# Reading an antibody interface through its replacements

The target is a bacterial DUF523 domain-containing protein.

Target sequence: MLVSACLLGCRCRWDGRDKLDAALVGRIGSDAVAFCPEEAAGLGTPRPRASFQGGDGEAVWSGKARVLDEHGRDVTRDFKRGAARALAAALGAGLTSAVLKEGSPSCGTGWVEVEGVRVGGVGVTAALFARAGLMTAPA

Starting antibody Fv, numbered sequentially along VH and along VL: VH: QVQLQQSGAELMKPGASVKISCKATGYIFTHYFLEWVKQRPGHGLEWIGEILPIIDLLNYNEKFKGKATFTADTSSNTAYMQLSSLTSEDSAVYYCARFDYTSTKSVMYWGQGTSVTVSS VL: DIKMTQSPSSMYASLGERVTITCKASQDINNFLSWFQQKPGKSPKTLIYRASNLADGVPSRFSGSGSGQDYSLTISSLEYEDMGIYYCLQYFKNPKTFGSGTKLEIK

Predicted complex (target, then binder):
Amino acid sequence: MLVSACLLGCRCRWDGRDKLDAALVGRIGSDAVAFCPEEAAGLGTPRPRASFQGGDGEAVWSGKARVLDEHGRDVTRDFKRGAARALAAALGAGLTSAVLKEGSPSCGTGWVEVEGVRVGGVGVTAALFARAGLMTAPA
Amino acid sequence: QVQLQQSGAELMKPGASVKISCKATGYIFTHYFLEWVKQRPGHGLEWIGEILPIIDLLNYNEKFKGKATFTADTSSNTAYMQLSSLTSEDSAVYYCARFDYTSTKSVMYWGQGTSVTVSS
Amino acid sequence: DIKMTQSPSSMYASLGERVTITCKASQDINNFLSWFQQKPGKSPKTLIYRASNLADGVPSRFSGSGSGQDYSLTISSLEYEDMGIYYCLQYFKNPKTFGSGTKLEIK
Repeated sequence: MLVSACLLGCRCRWDGRDKLDAALVGRIGSDAVAFCPEEAAGLGTPRPRASFQGGDGEAVWSGKARVLDEHGRDVTRDFKRGAARALAAALGAGLTSAVLKEGSPSCGTGWVEVEGVRVGGVGVTAALFARAGLMTAPA
Repeated sequence: QVQLQQSGAELMKPGASVKISCKATGYIFTHYFLEWVKQRPGHGLEWIGEILPIIDLLNYNEKFKGKATFTADTSSNTAYMQLSSLTSEDSAVYYCARFDYTSTKSVMYWGQGTSVTVSS
Repeated sequence: DIKMTQSPSSMYASLGERVTITCKASQDINNFLSWFQQKPGKSPKTLIYRASNLADGVPSRFSGSGSGQDYSLTISSLEYEDMGIYYCLQYFKNPKTFGSGTKLEIK
């Protein structure tokens, strides 16, 4: 099972913090493979906060939306690169499922922020995983 | 045993096109990025781009857009790179390589290389 | 594009000597750096990935270090089989970019 690295105690969020989920760690044990799509994309830690414009992660892959950081820079290519690297890592490890950090522009599985507003939708990585047939679940 | 077997040397005329093959064995072809790299004496190594076959995701170095075109045949586990409008600057050894992005390894496994010579 | 400045371009060293090759990136690459060895007429072989991790089957005399923009490959005790050309590669951002190479010869 691939797991967003911050959920396992890695300090790889945009703000340099983790989102350790002790209940999740107890459920999955040591079988987890940790990955941070945004760090794999070369965005660094810490990094400017990012959000969607025009739609969610599925709209990004359809060419109808983009991801902007808080300085107005277009980081869509970076998020797509990180998502593709995460997918390759999951597939190379023989994984069929992932637990992803909810609400993240990369990993959100049920909701994301678009133009500052919480909406139903998926992150860039979650969207790509779904297209490739990997099951995703929120943390 | 990851193995990448490339097609043989090519002697080409200017203006022609050439298609280099890279046959993968020992791993699940569709599940890894496959990289293309150019090596020319005096110019070192240059990354041309990559393909992730399972979703046909293509990333080109901007320098090689219009020159190189990647395809993959998942039924034969073979990646292809076509080089168009050949010039003497395209004379080089071309490698394919598999990139492993797992969190515990980020290793490239290289093919043996394909020499392309463009005559004047 | 991230430029990789590799030095030295060539060097001679004696058997048993400690050898250090460096690469400097034009920006922070967060340890997304690999080292390769290429022998004449052969394809490159991965030595080090993620700046400091030894690839499978690579002798323990090889090590990688560094962070940020500055990275080094060290051979603790040079052996005859270590002759060849060494390259670094950043894979932090696309396009991936290589250093210009270091030719290592035994004197």

Every structure and outcome here comes from computed predictions of the interface, not from measurement.

## Trial 1: VH Y32H

What happens when Y32H puts a smaller ring in CDR-H1?

Result: The variant comes out ahead in the prediction and becomes the current lead. VH Tyr32 lies against target Gly92 and hydrogen-bonds to its backbone, whereas histidine only grazes that residue. Losing these contacts does not explain the gain.

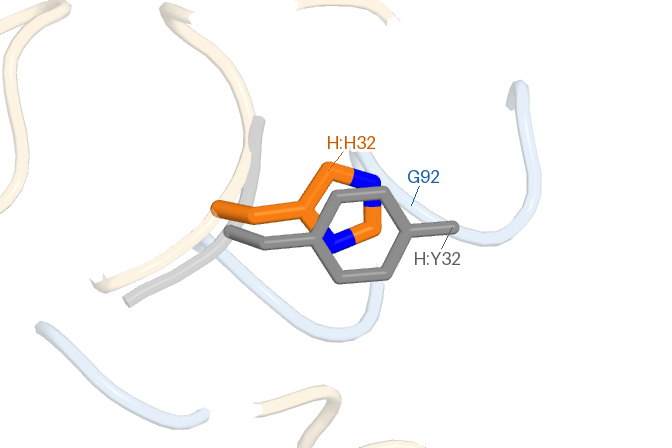
VH Y32H beside target Gly92, with the old side chain in gray, the new one in orange and the target in blue. Each close-up shows one of several predicted models, with close polar atoms joined by dashes; the discussion ignores those that don't recur across predictions.

## Trial 2: VL N30R

How does CDR-L1 take a long, positive side chain in N30R?

Result: Predicted affinity falls, so VL Asn30 stays. The asparagine has no consistent partner in the current lead, while arginine reaches target loop residue Gly44 and hydrogen-bonds to the backbone of target Thr45. These contacts may not repay the cost of immobilizing a flexible, charged side chain and stripping away some of its water.

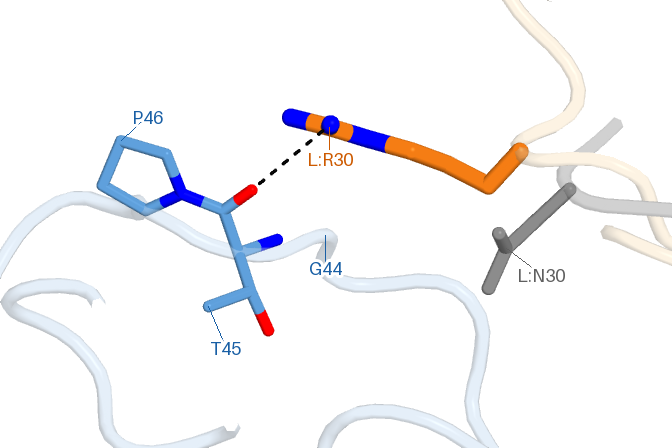
VL N30R with target Gly44, Thr45 and Pro46.

## Trial 3: VL Y91R

What follows when Y91R exchanges a CDR-L3 aromatic ring for a positive charge?

Result: The replacement is predicted to be very harmful and is dropped. VL Tyr91 hydrogen-bonds through its backbone to target Arg85, but the variant has no reliable bound arrangement. Arginine offers the same backbone, so the likelier trouble is the missing ring or added positive charge near target Arg85.

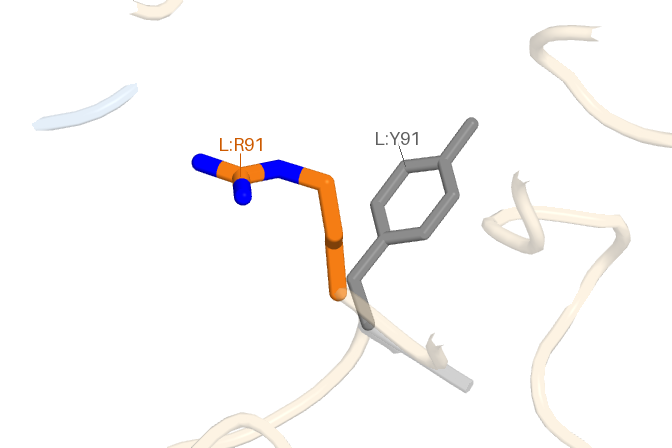
VL Y91R, with no target residue near enough to be drawn.

## Trial 4: VH H31S

Does it matter if H31S shrinks a CDR-H1 histidine to serine?

Result: The variant comes out far behind in the prediction, and VH His31 remains. Its ring rests on Leu91 in a target helix; with serine, the complex cannot be modelled confidently. Serine is probably too short to cover that nonpolar side chain.

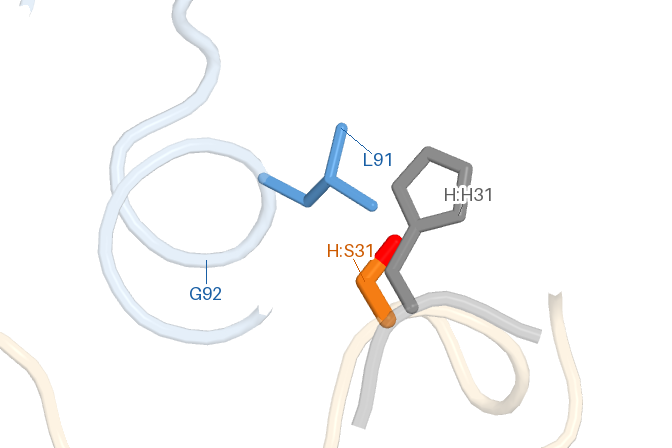
VH H31S with target Leu91 and Gly92.

## Trial 5: VH Y101I

How does a branched hydrocarbon compare with a ring in the CDR-H3 replacement Y101I?

Result: It is expected to hurt badly and is not kept. VH Tyr101 lies against target Arg85, and the isoleucine variant finds no convincing placement. An aromatic face can pair well with arginine's flat, charged end, which may be what isoleucine lacks.

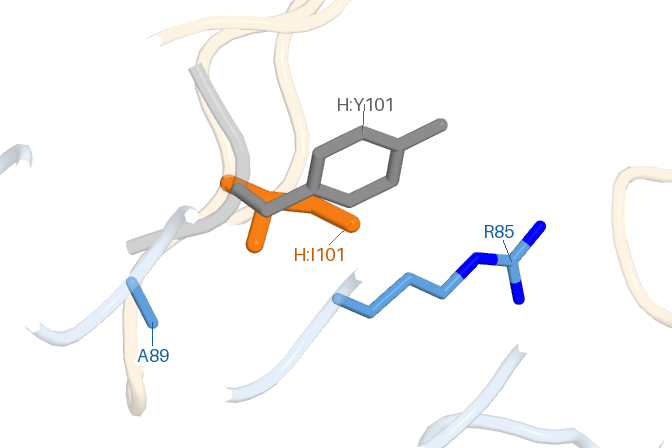
VH Y101I with target Arg85 and Ala89.

## Trial 6: VH T102F

What does T102F do by adding a bulky ring at the next CDR-H3 position?

Result: Predicted affinity falls, leaving VH Thr102 in place. Both threonine and phenylalanine contact the target helix at Ala89. The ring gains no new steady partner, and its shape may be awkward to accommodate.

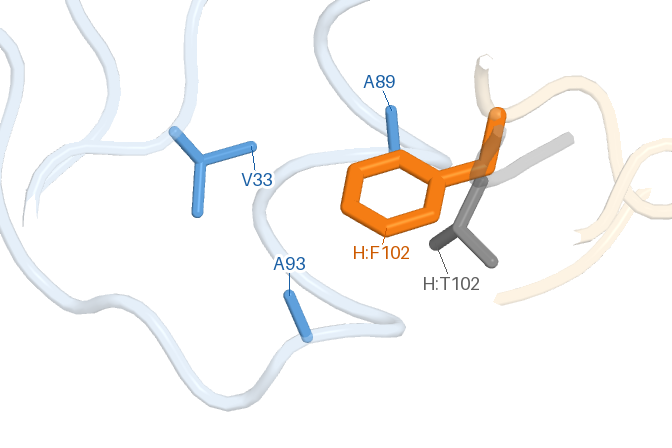
VH T102F with target Val33, Ala89 and Ala93.

## Trial 7: VH I55L

Does branching matter when I55L rearranges a CDR-H2 side chain?

Result: The replacement is predicted to be harmless but offers no clear gain, so the current lead stands. VH Ile55 touches target Leu87 and Leu128, while leucine meets target Leu128, Arg131 and Ala132. Elsewhere, VH Leu57 gains contact with target Leu128, and VL Asn94 hydrogen-bonds to target Arg85. The two arrangements appear roughly equivalent.

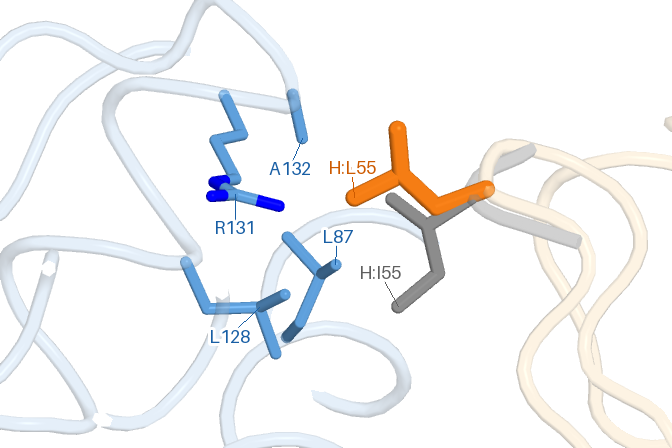
VH I55L with target Leu87, Leu128, Arg131 and Ala132.

## Trial 8: VH I55T

What if I55T gives the same position a shorter side chain bearing a hydroxyl?

Result: Predicted affinity falls sharply, and the replacement is discarded. Where VH Ile55 nestles against target Leu87 and Leu128, threonine yields no trustworthy complex. Since leucine is tolerated, a polar group on this greasy patch is a plausible cause.

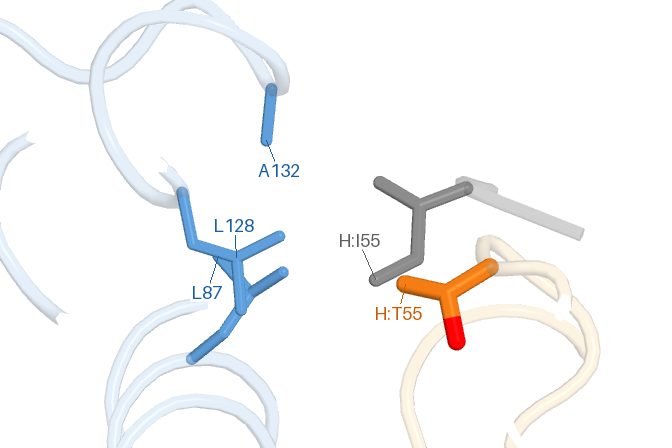
VH I55T with target Leu87, Leu128 and Ala132.

## Trial 9: VH L57V

How does the design respond when L57V shortens another CDR-H2 side chain?

Result: It comes out behind in the prediction, so VH Leu57 is retained. Leucine only brushes target Ala84, whereas valine sits more firmly against it. That closer contact does not account for the decline.

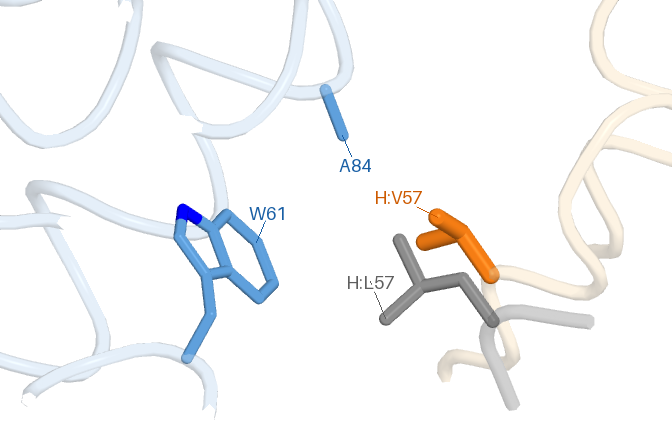
VH L57V with target Trp61 and Ala84.

## Trial 10: VL Y91F

What changes when Y91F removes the hydroxyl from this CDR-L3 ring?

Result: Predicted affinity holds about level, and VL Tyr91 stays. The backbone hydrogen bond to target Arg85 survives. VH Leu52 also gains contact with target Ala88, VH Ser103 hydrogen-bonds to the backbone of target Ala34, and VL Asn94 bonds to target Arg85, all without net benefit. Alongside VL Y91R, this suggests that the hydroxyl is dispensable and an uncharged ring suits the position.

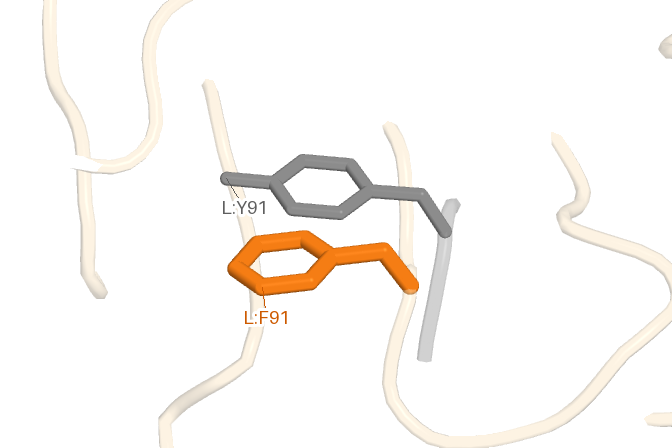
VL Y91F, with no target residue within drawing range.

## Trial 11: VH L52G

What is the effect of L52G, which removes a CDR-H2 side chain altogether?

Result: The replacement is predicted to be severely harmful and is left out. VH Leu52 only skims target Ala84, Leu87 and Ala88, yet the glycine variant cannot be placed with confidence. Such light contacts hardly explain the loss. Leucine may support the loop's shape, which glycine would loosen.

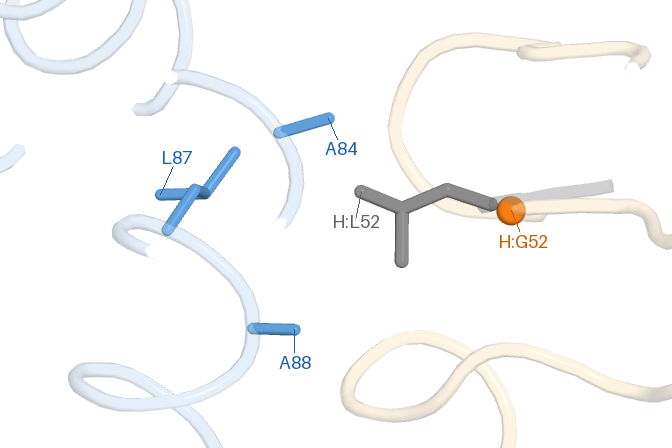
VH L52G with target Ala84, Leu87 and Ala88.

## Trial 12: VL F92V

How does F92V fare, trading a CDR-L3 ring for a compact, branched side chain?

Result: Predicted affinity rises, and VL F92V joins VH Y32H in the current lead. Both side chains lie against target loop residue Gly42, but VL Val92 adds a hydrogen bond from its backbone to target Arg81. Less bulk may let CDR-L3 settle more comfortably.

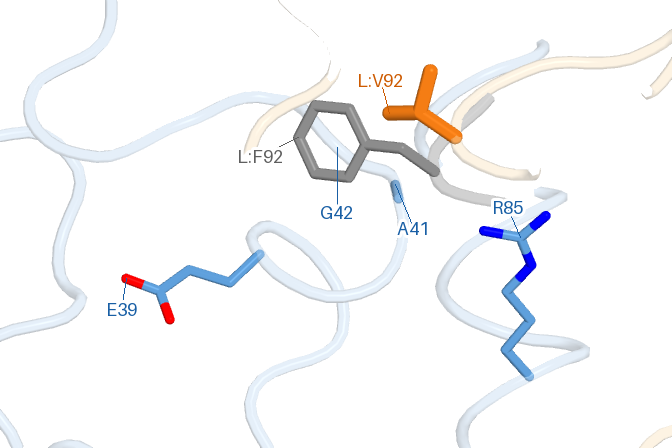
VL F92V with target Glu39, Ala41, Gly42 and Arg85.

## Trial 13: VH T102I

What happens when T102I makes this CDR-H3 side chain nonpolar while preserving its branch?

Result: The prediction is about even, so the current lead is unchanged. VH Thr102 touches target Ala89, and isoleucine extends that contact to target Phe35, Ala40 and Arg85. VH Leu52 also meets target Ala88, but VL Val92 loses its backbone bond to target Arg81. The gains and the loss may cancel.

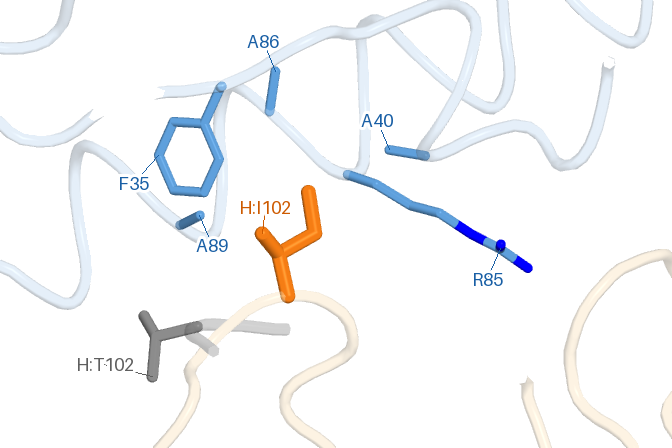
VH T102I with target Phe35, Ala40, Arg85, Ala86 and Ala89.

## Trial 14: VH I55V

What comes of I55V, which trims one carbon from this CDR-H2 side chain?

Result: The replacement is expected to help and enters the current lead. VH Val55 preserves isoleucine's contacts with target Leu87 and Leu128 and adds target Ala132. Valine and threonine have nearly the same shape, so their opposite outcomes suggest that this patch needs a nonpolar partner, with valine fitting better than isoleucine or leucine.

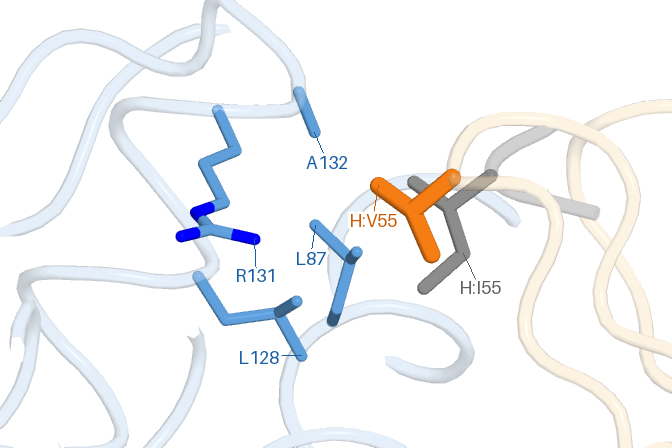
VH I55V with target Leu87, Leu128, Arg131 and Ala132.

## Trial 15: VL N53S

What does a smaller polar side chain do in the CDR-L2 replacement N53S?

Result: Predicted affinity is essentially unchanged, and VL Asn53 remains. Neither asparagine nor serine makes lasting contact with the target, which fits the neutral outcome.

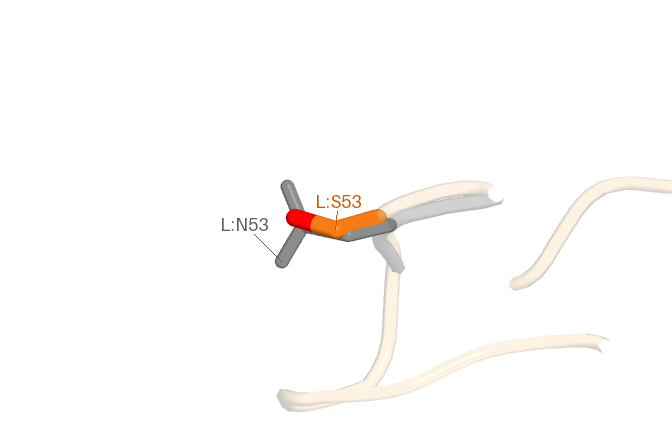
VL N53S, with no target residue close enough to show.

## The resulting design

The best design carries VH Y32H/I55V and VL F92V. It comes out far ahead of the start in the prediction, with a confidently modelled interface.

Final sequence: VH: QVQLQQSGAELMKPGASVKISCKATGYIFTHHFLEWVKQRPGHGLEWIGEILPIVDLLNYNEKFKGKATFTADTSSNTAYMQLSSLTSEDSAVYYCARFDYTSTKSVMYWGQGTSVTVSS VL: DIKMTQSPSSMYASLGERVTITCKASQDINNFLSWFQQKPGKSPKTLIYRASNLADGVPSRFSGSGSGQDYSLTISSLEYEDMGIYYCLQYVKNPKTFGSGTKLEIK

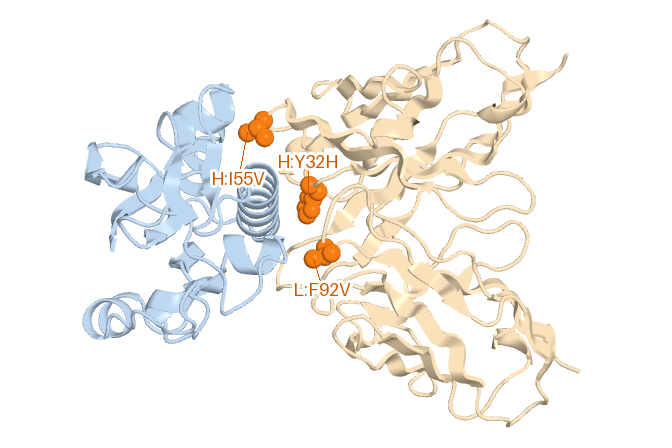
The whole final complex, with the target in pale blue, the binder in pale orange and the side chains of VH Y32H/I55V and VL F92V as orange spheres.

## What this target wants from a binder

The predictions favor close-fitting cover for the target's nonpolar helical surface. VH His31 and Ile54 cover target Leu91, VH Phe33 spans target Ala84, Arg85 and Ala88, and VH Val55 meets target Leu87, Leu128 and Ala132. Of the residues tried, compact, nonpolar valine suits VH 55 best. Histidine is preferred at VH 31 and 32, and leucine at VH 52 and 57.

Around target Arg85, the predictions favor aromatic residues: tyrosine at VH 101, which both contacts and hydrogen-bonds to it, and tyrosine or phenylalanine at VL 91, which bonds through its backbone. Smaller, branched side chains do better than phenylalanine at VL 92, facing target Gly42, and at VH 102, facing target Ala89. VL Lys93 forms a salt bridge with target Asp78 in the final model, though no trial tests its worth.

The changes to avoid, according to the predictions, are arginine at VL 30 or 91, a polar side chain at VH 55, loss of the ring at VH 31 or 101, and glycine at VH 52. Extra contacts alone are a poor guide here, since several replacements add them without raising predicted affinity.